Engineer: This site on the Gp13 family protein from Anaerovibrio mixes greasy side chains with charges and backbone groups that need polar partners. How should a minibinder cover both?

The target sequence: MEQACKYSIVPIWANSDWFIENLVENMRQQDIDEMDKLGVKDRYKEVKESVMASDEAFAAYDSTGKVIVIYGVIDKEPGGQIWCLGSNIFNDYKKSFVCCCMEILKRWRRRYKVLWNFVSKENTLSIRWLRTYGAKFDKGYMVGSNEFWKFTIGGENNV

The starting binder: MIEKVKTVREAKKWVNENPEYGSELLQVFYEESQRMGDTGSWESFMKVFRKVIRIMARKIRARQ

Backbone model:
Amino acid sequence: MEQACKYSIVPIWANSDWFIENLVENMRQQDIDEMDKLGVKDRYKEVKESVMASDEAFAAYDSTGKVIVIYGVIDKEPGGQIWCLGSNIFNDYKKSFVCCCMEILKRWRRRYKVLWNFVSKENTLSIRWLRTYGAKFDKGYMVGSNEFWKFTIGGENNV
Amino acid sequence: MIEKVKTVREAKKWVNENPEYGSELLQVFYEESQRMGDTGSWESFMKVFRKVIRIMARKIRARQ
Repeated sequence: MEQACKYSIVPIWANSDWFIENLVENMRQQDIDEMDKLGVKDRYKEVKESVMASDEAFAAYDSTGKVIVIYGVIDKEPGGQIWCLGSNIFNDYKKSFVCCCMEILKRWRRRYKVLWNFVSKENTLSIRWLRTYGAKFDKGYMVGSNEFWKFTIGGENNV
Repeated sequence: MIEKVKTVREAKKWVNENPEYGSELLQVFYEESQRMGDTGSWESFMKVFRKVIRIMARKIRARQ
């Protein structure tokens, strides 16, 4: 009897519509909320634009073809803008993704001066994840009434 | 030349320059990823990736 949650990873690019549609149809609530706070009206379009802009983007999916997570990096000053959007089954794979995330962040830290993005201060699960990877936060960035924190991983502070 | 592609970043550049092959390359990747199963490590992912590049290079040559 199989005991481990199995998944596969593929790179994705401009013609990855089925992966993007599957994610958007099943997006976890914390990412829906994040996009709403950013004023995103069309989640499919937003995700597709992120994939198209990325130097690297990947989808992880289960044995039935359901997307677990889509993630990538965009070359955008001051370095690599990293992004990650999970589906409603992502929690079942959290442990399985810890090592994969560490590996890819280690690779990206070598290629980009700094890894960065913004995260809503209310997105406490993502903030916990980012702290485990050594993120530092700069607070107080407002989009309407919603406060976002700018995070950075790697790069030297004030040097 | 697809046979010179060694990284995911290079593969994306190649697809941008050769958009007619983008869907096919993704489909071959999807099929090989499923055939090989759990690819949670970067080492496993890159084994699939290199095989996919070889498959696509062969397919493209066969069409000439």

Analyst: Each trial tests that against the incumbent, the best design so far. All structures and effects on binding here are computed, not measured.

Engineer: Binder F45, in helix 3, rests against target I9, V10, P11 and F58. Is binding impaired by F45Y?

Analyst: Yes, severely, the prediction says. Tyrosine keeps those partners except V10. Its hydroxyl probably suits this nonpolar patch poorly.

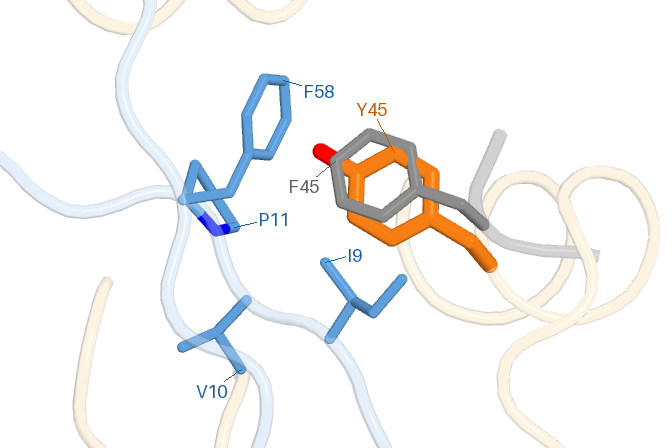
F45Y beside target I9, V10, P11 and F58, with the old side chain gray, the new one orange and target residues blue. Only one of the repeated predictions is pictured each time, with dashes for its possible hydrogen bonds; the discussion ignores those that don't recur across predictions.

Engineer: Neighboring S44 has no steady target contact. Should S44N go into the affinity-maturation round?

Analyst: Yes, it is predicted to boost binding and joins the incumbent. Asparagine makes no steady contact either, so contacts don't explain the gain.

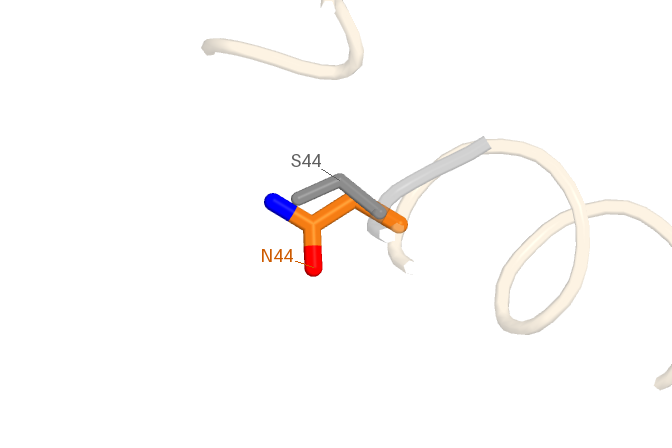
S44N, with no target residue near enough to draw.

Engineer: Back to F45 and its nonpolar patch. Does F45N push affinity up or down?

Analyst: Far down, in the model. Asparagine hydrogen-bonds to the target's I9 backbone but gives up the ring's packing, and binder W42 loses target F58. The polar bond apparently can't replace that hydrophobic cover.

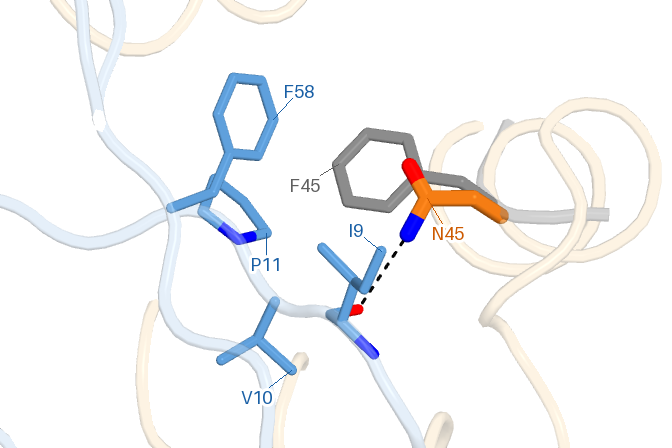
F45N with target I9, V10, P11 and F58.

Engineer: Binder loop residue G37 hydrogen-bonds through its backbone to target S8. Does G37F impair binding?

Analyst: No, predicted binding is preserved, and the incumbent stays. The ring lies against target K6, Y7, S8, D62 and S63, a largely polar surface that may offer it little reward.

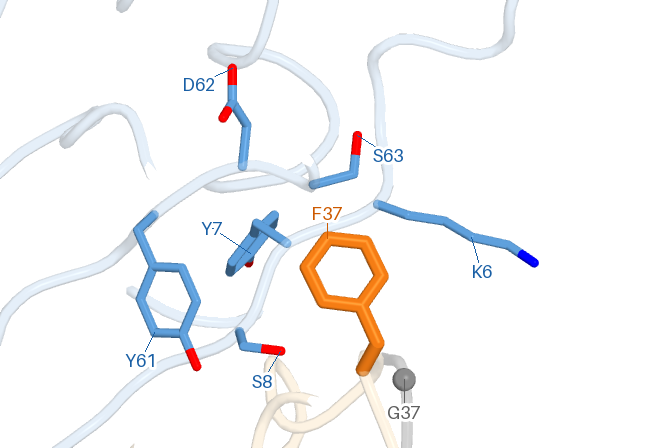
G37F with target K6, Y7, S8, Y61, D62 and S63.

Engineer: With S44N in place, F45 still meets target I9, V10, P11 and F58. Should F45Y enter the round on this background?

Analyst: No, it is expected to undermine binding badly. Tyrosine retains only P11 and F58, and binder W42 loses target F58. The hydroxyl again seems the likely trouble.

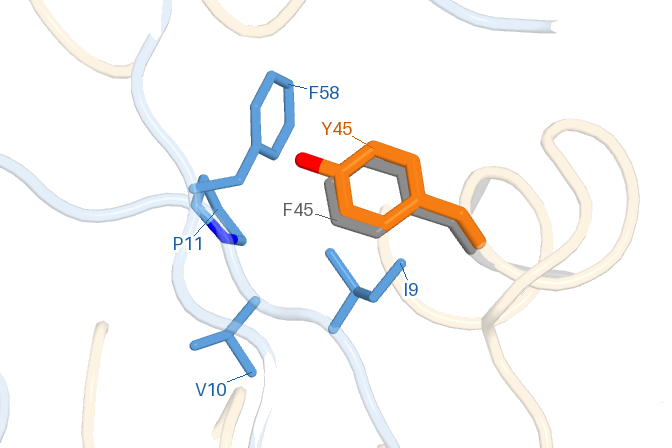
F45Y on the S44N background, with target I9, V10, P11 and F58.

Engineer: S41, in the binder loop before helix 3, grazes target E103. Which way does S41L move affinity?

Analyst: Sharply down, by prediction. The variant has no reliable placement on the target, so there are no contacts to interpret. Serine may help start the helix, but that is conjecture.

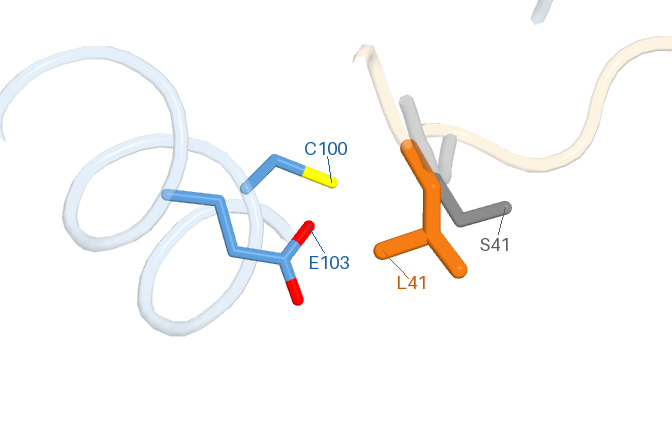
S41L with target C100 and E103.

Engineer: Binder P19, in helix 2, only brushes target N15. Is binding impaired by P19A?

Analyst: Yes, heavily in the model, which again can't settle on a bound arrangement. So faint a contact doesn't explain it; proline's rigidity may help position the helix.

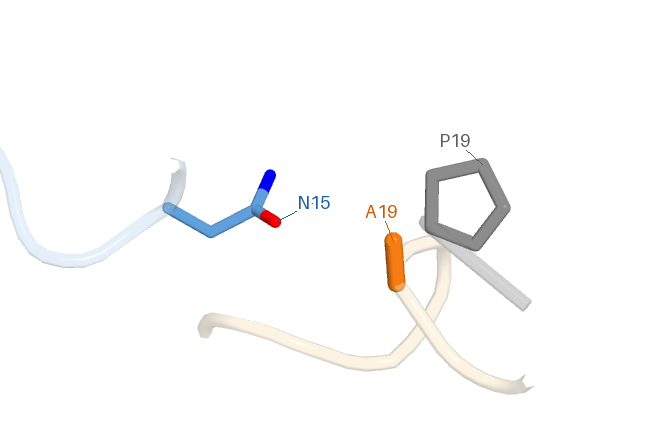
P19A laid onto the earlier design's pose, with target N15.

Engineer: Further along helix 2, L26 sits against target V10, S16 and F19. Should L26I go forward?

Analyst: It's optional, as predicted binding seems unaffected, and the incumbent stands. Isoleucine trades V10 for target W13 while keeping S16 and F19, plausibly an even exchange.

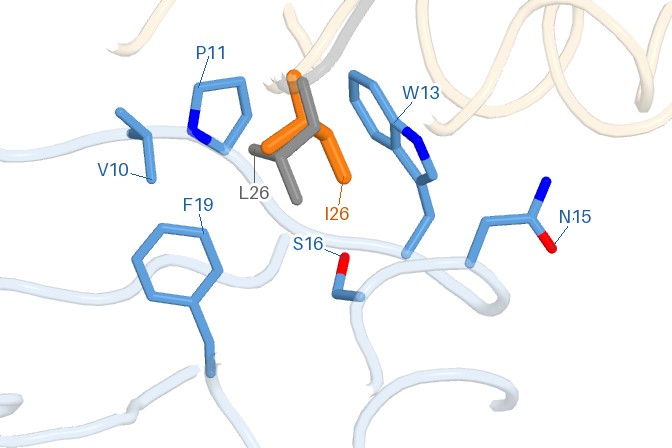
L26I with target V10, P11, W13, N15, S16 and F19.

Engineer: I'd welcome your opinion on F45L, replacing the ring that covers target I9, V10, P11 and F58. Up or down?

Analyst: Down in predicted affinity, though less than with tyrosine or asparagine. Leucine holds I9 and F58 but misses V10 and P11. It seems to have suitable chemistry and too little reach.

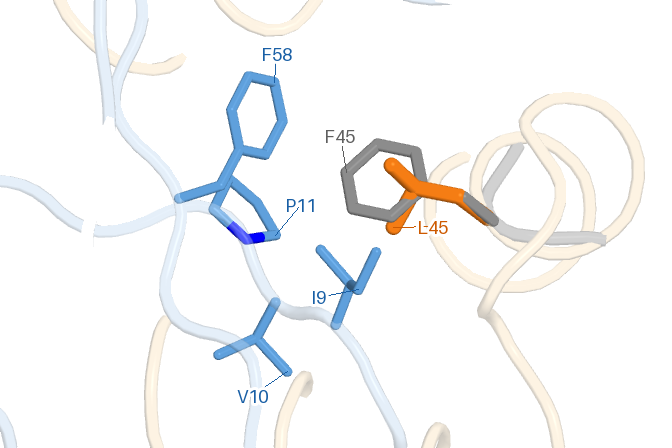
F45L with target I9, V10, P11 and F58.

Engineer: Binder A11, in helix 1, just reaches target W13. Does A11L impair binding?

Analyst: Not at all; predicted binding is enhanced, giving a new incumbent. Leucine settles against W13, as binder L26 now does, and binder K12 gains a hydrogen bond to the target's V51 backbone. Fuller burial of the tryptophan is the likely benefit.

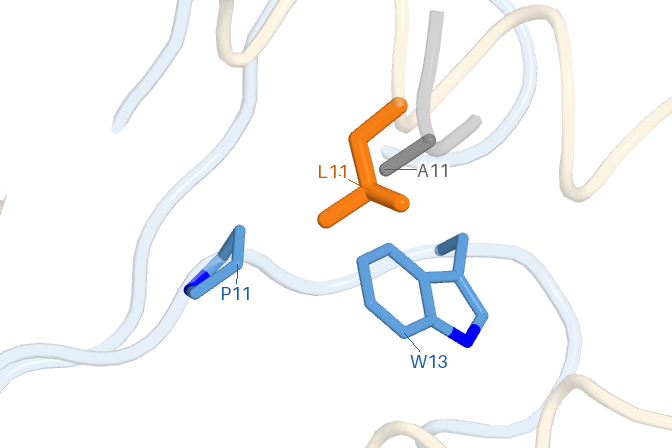
A11L with target P11 and W13.

Engineer: Next come K4E, L26N and D38P together. Binder K4 has no steady partner, L26 contacts target V10, W13, S16 and F19, and D38 skims target K6, Y7 and S8. Should the set enter the round?

Analyst: Yes, it is predicted to boost binding, and all three join the incumbent. E4 has no steady partner either, while P38 rests on target K6 and Y7. N26 hydrogen-bonds to target W13, S16 and the P11 backbone while lying against W13 and F19. That may satisfy polar groups leucine could only cover, but no single mutation can take the credit.

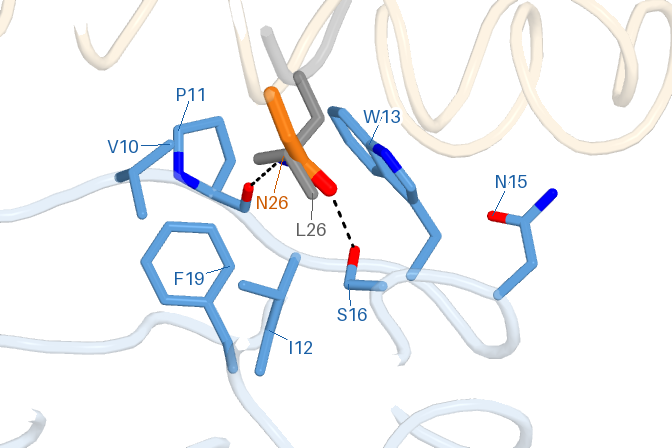
L26N with target V10, P11, I12, W13, N15, S16 and F19.

Engineer: Binder Q34, in helix 2, now has only a glancing contact with target S63. Does Q34N raise or lower affinity?

Analyst: Neither, the model suggests, so the incumbent remains. N34 hydrogen-bonds to target Y61, but binder N26 loses its hold on target W13. The changes may cancel.

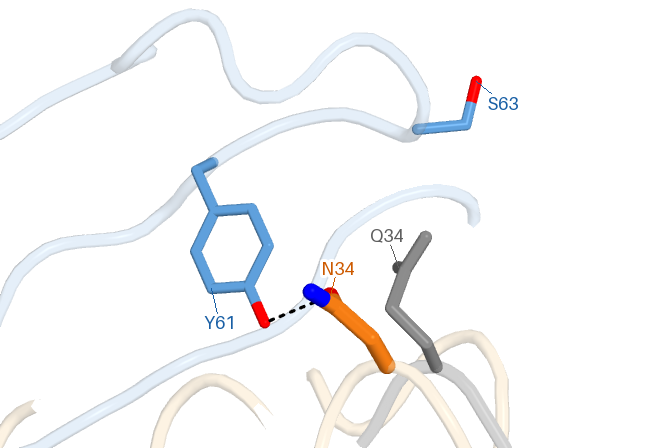
Q34N with target Y61 and S63.

Engineer: Binder K12, in helix 1, hydrogen-bonds to the backbone of target M52 and S54. Is binding impaired by K12I?

Analyst: Yes, predicted binding weakens. Isoleucine lies against target E56 and forfeits those bonds, probably a loss because it has no donor for the backbone carbonyls.

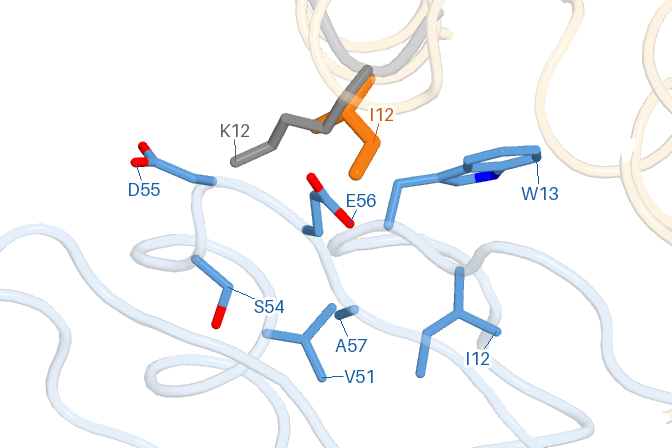
K12I with target I12, W13, V51, S54, D55, E56 and A57.

Engineer: Consider N26I, G40S and W42N together. Binder N26 bonds to target P11, W13 and S16, G40 pairs backbones with target Y7, and W42 contacts target F58, E103 and R107. Do they belong in the round?

Analyst: No, they are expected to undermine binding greatly. I26 touches W13, S16 and F19 without hydrogen bonds, S40 touches Y7 without the backbone pairing, and N42 hardly reaches E103. Any of these losses could contribute.

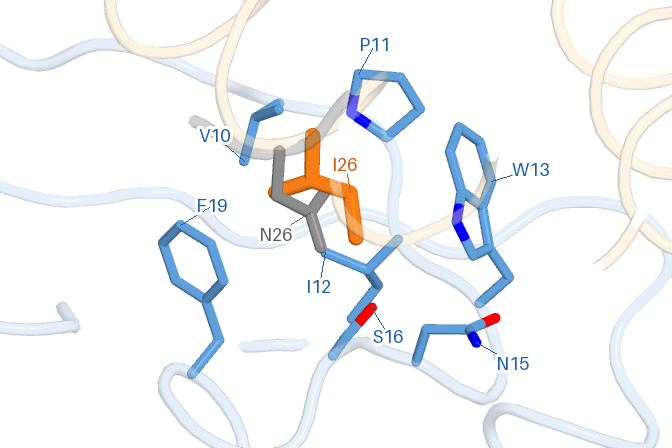
N26I with target V10, P11, I12, W13, N15, S16 and F19.

Engineer: What about N26S alone, at that same hydrogen-bonding position beside target W13 and F19? Up or down?

Analyst: Down, as modelled. Serine still bonds to target W13 and S16 but loses the P11 backbone bond and the packing against W13 and F19. Since isoleucine matched leucine earlier, the site seems to value filling as well as polarity, and asparagine supplies both.

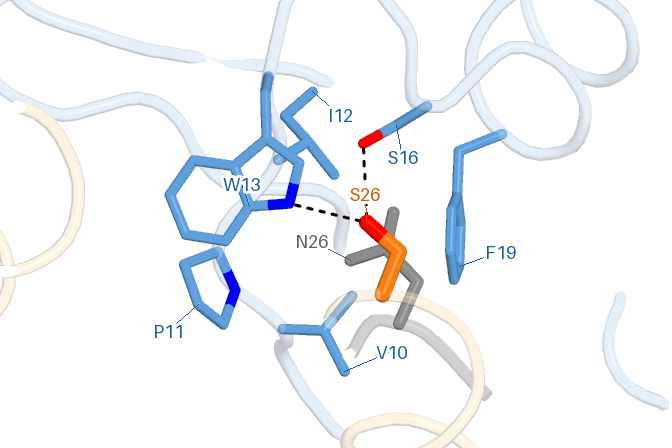
N26S with target V10, P11, I12, W13, S16 and F19.

Engineer: Binder W42, in helix 3, spans target F58, E103 and R107. Does W42F impair binding?

Analyst: Yes, the predicted loss is large. Phenylalanine keeps R107 and hydrogen-bonds through its backbone to E103, but misses F58. Tryptophan's larger ring seems necessary to bridge them, which would also fit the poor showing of the set containing W42N.

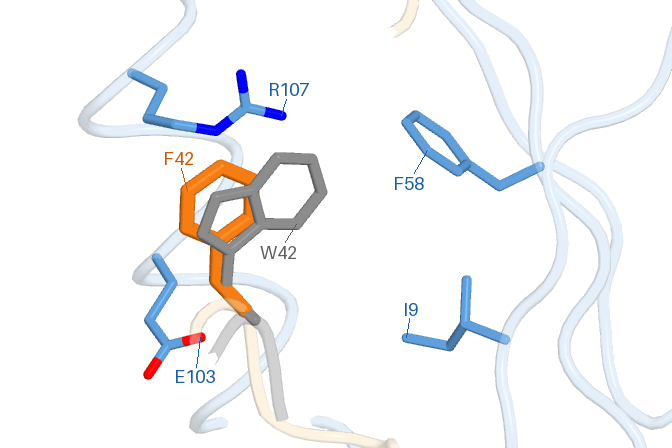
W42F with target I9, F58, E103 and R107.

Engineer: Which design comes out best overall?

Analyst: The one carrying K4E, A11L, L26N, D38P and S44N. Its predicted binding is far better than the start's, and its interface is modelled with confidence.

Its sequence: MIEEVKTVRELKKWVNENPEYGSELNQVFYEESQRMGPTGSWENFMKVFRKVIRIMARKIRARQ

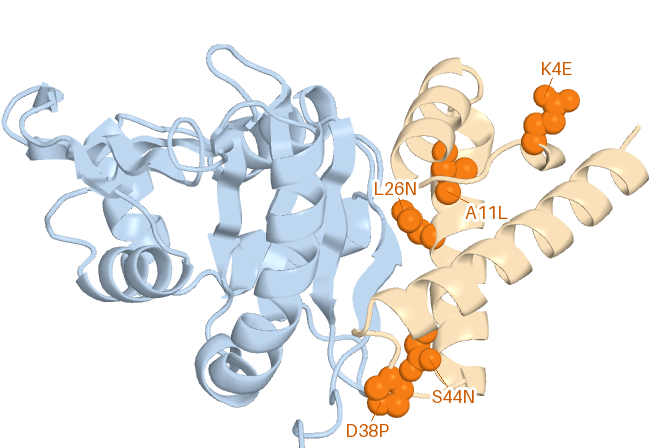
The final complex, with the target pale blue, the binder pale orange and side chains that differ from the start as orange spheres.

Engineer: So what does this target want from a binder?

Analyst: The predictions favor phenylalanine at binder position 45, over target I9, P11 and F58, and tryptophan at 42, reaching from target F58 to R107. Around target W13, they favor leucine at 11 and, in the final combination, asparagine at 26, which both fills space and hydrogen-bonds. Lysine at 12 serves the target's backbone. Binder R9 forms modelled salt bridges with target D55 and E56, and T39 and G40 pair backbones with target Y7, though none of these was varied alone.

They also favor keeping binder P19 and S41 despite their sparse contacts. Avoid polar or smaller side chains at 45, a smaller ring at 42, serine at 26 and a nonpolar replacement at 12. Extra contact alone, as with G37F, need not improve predicted binding.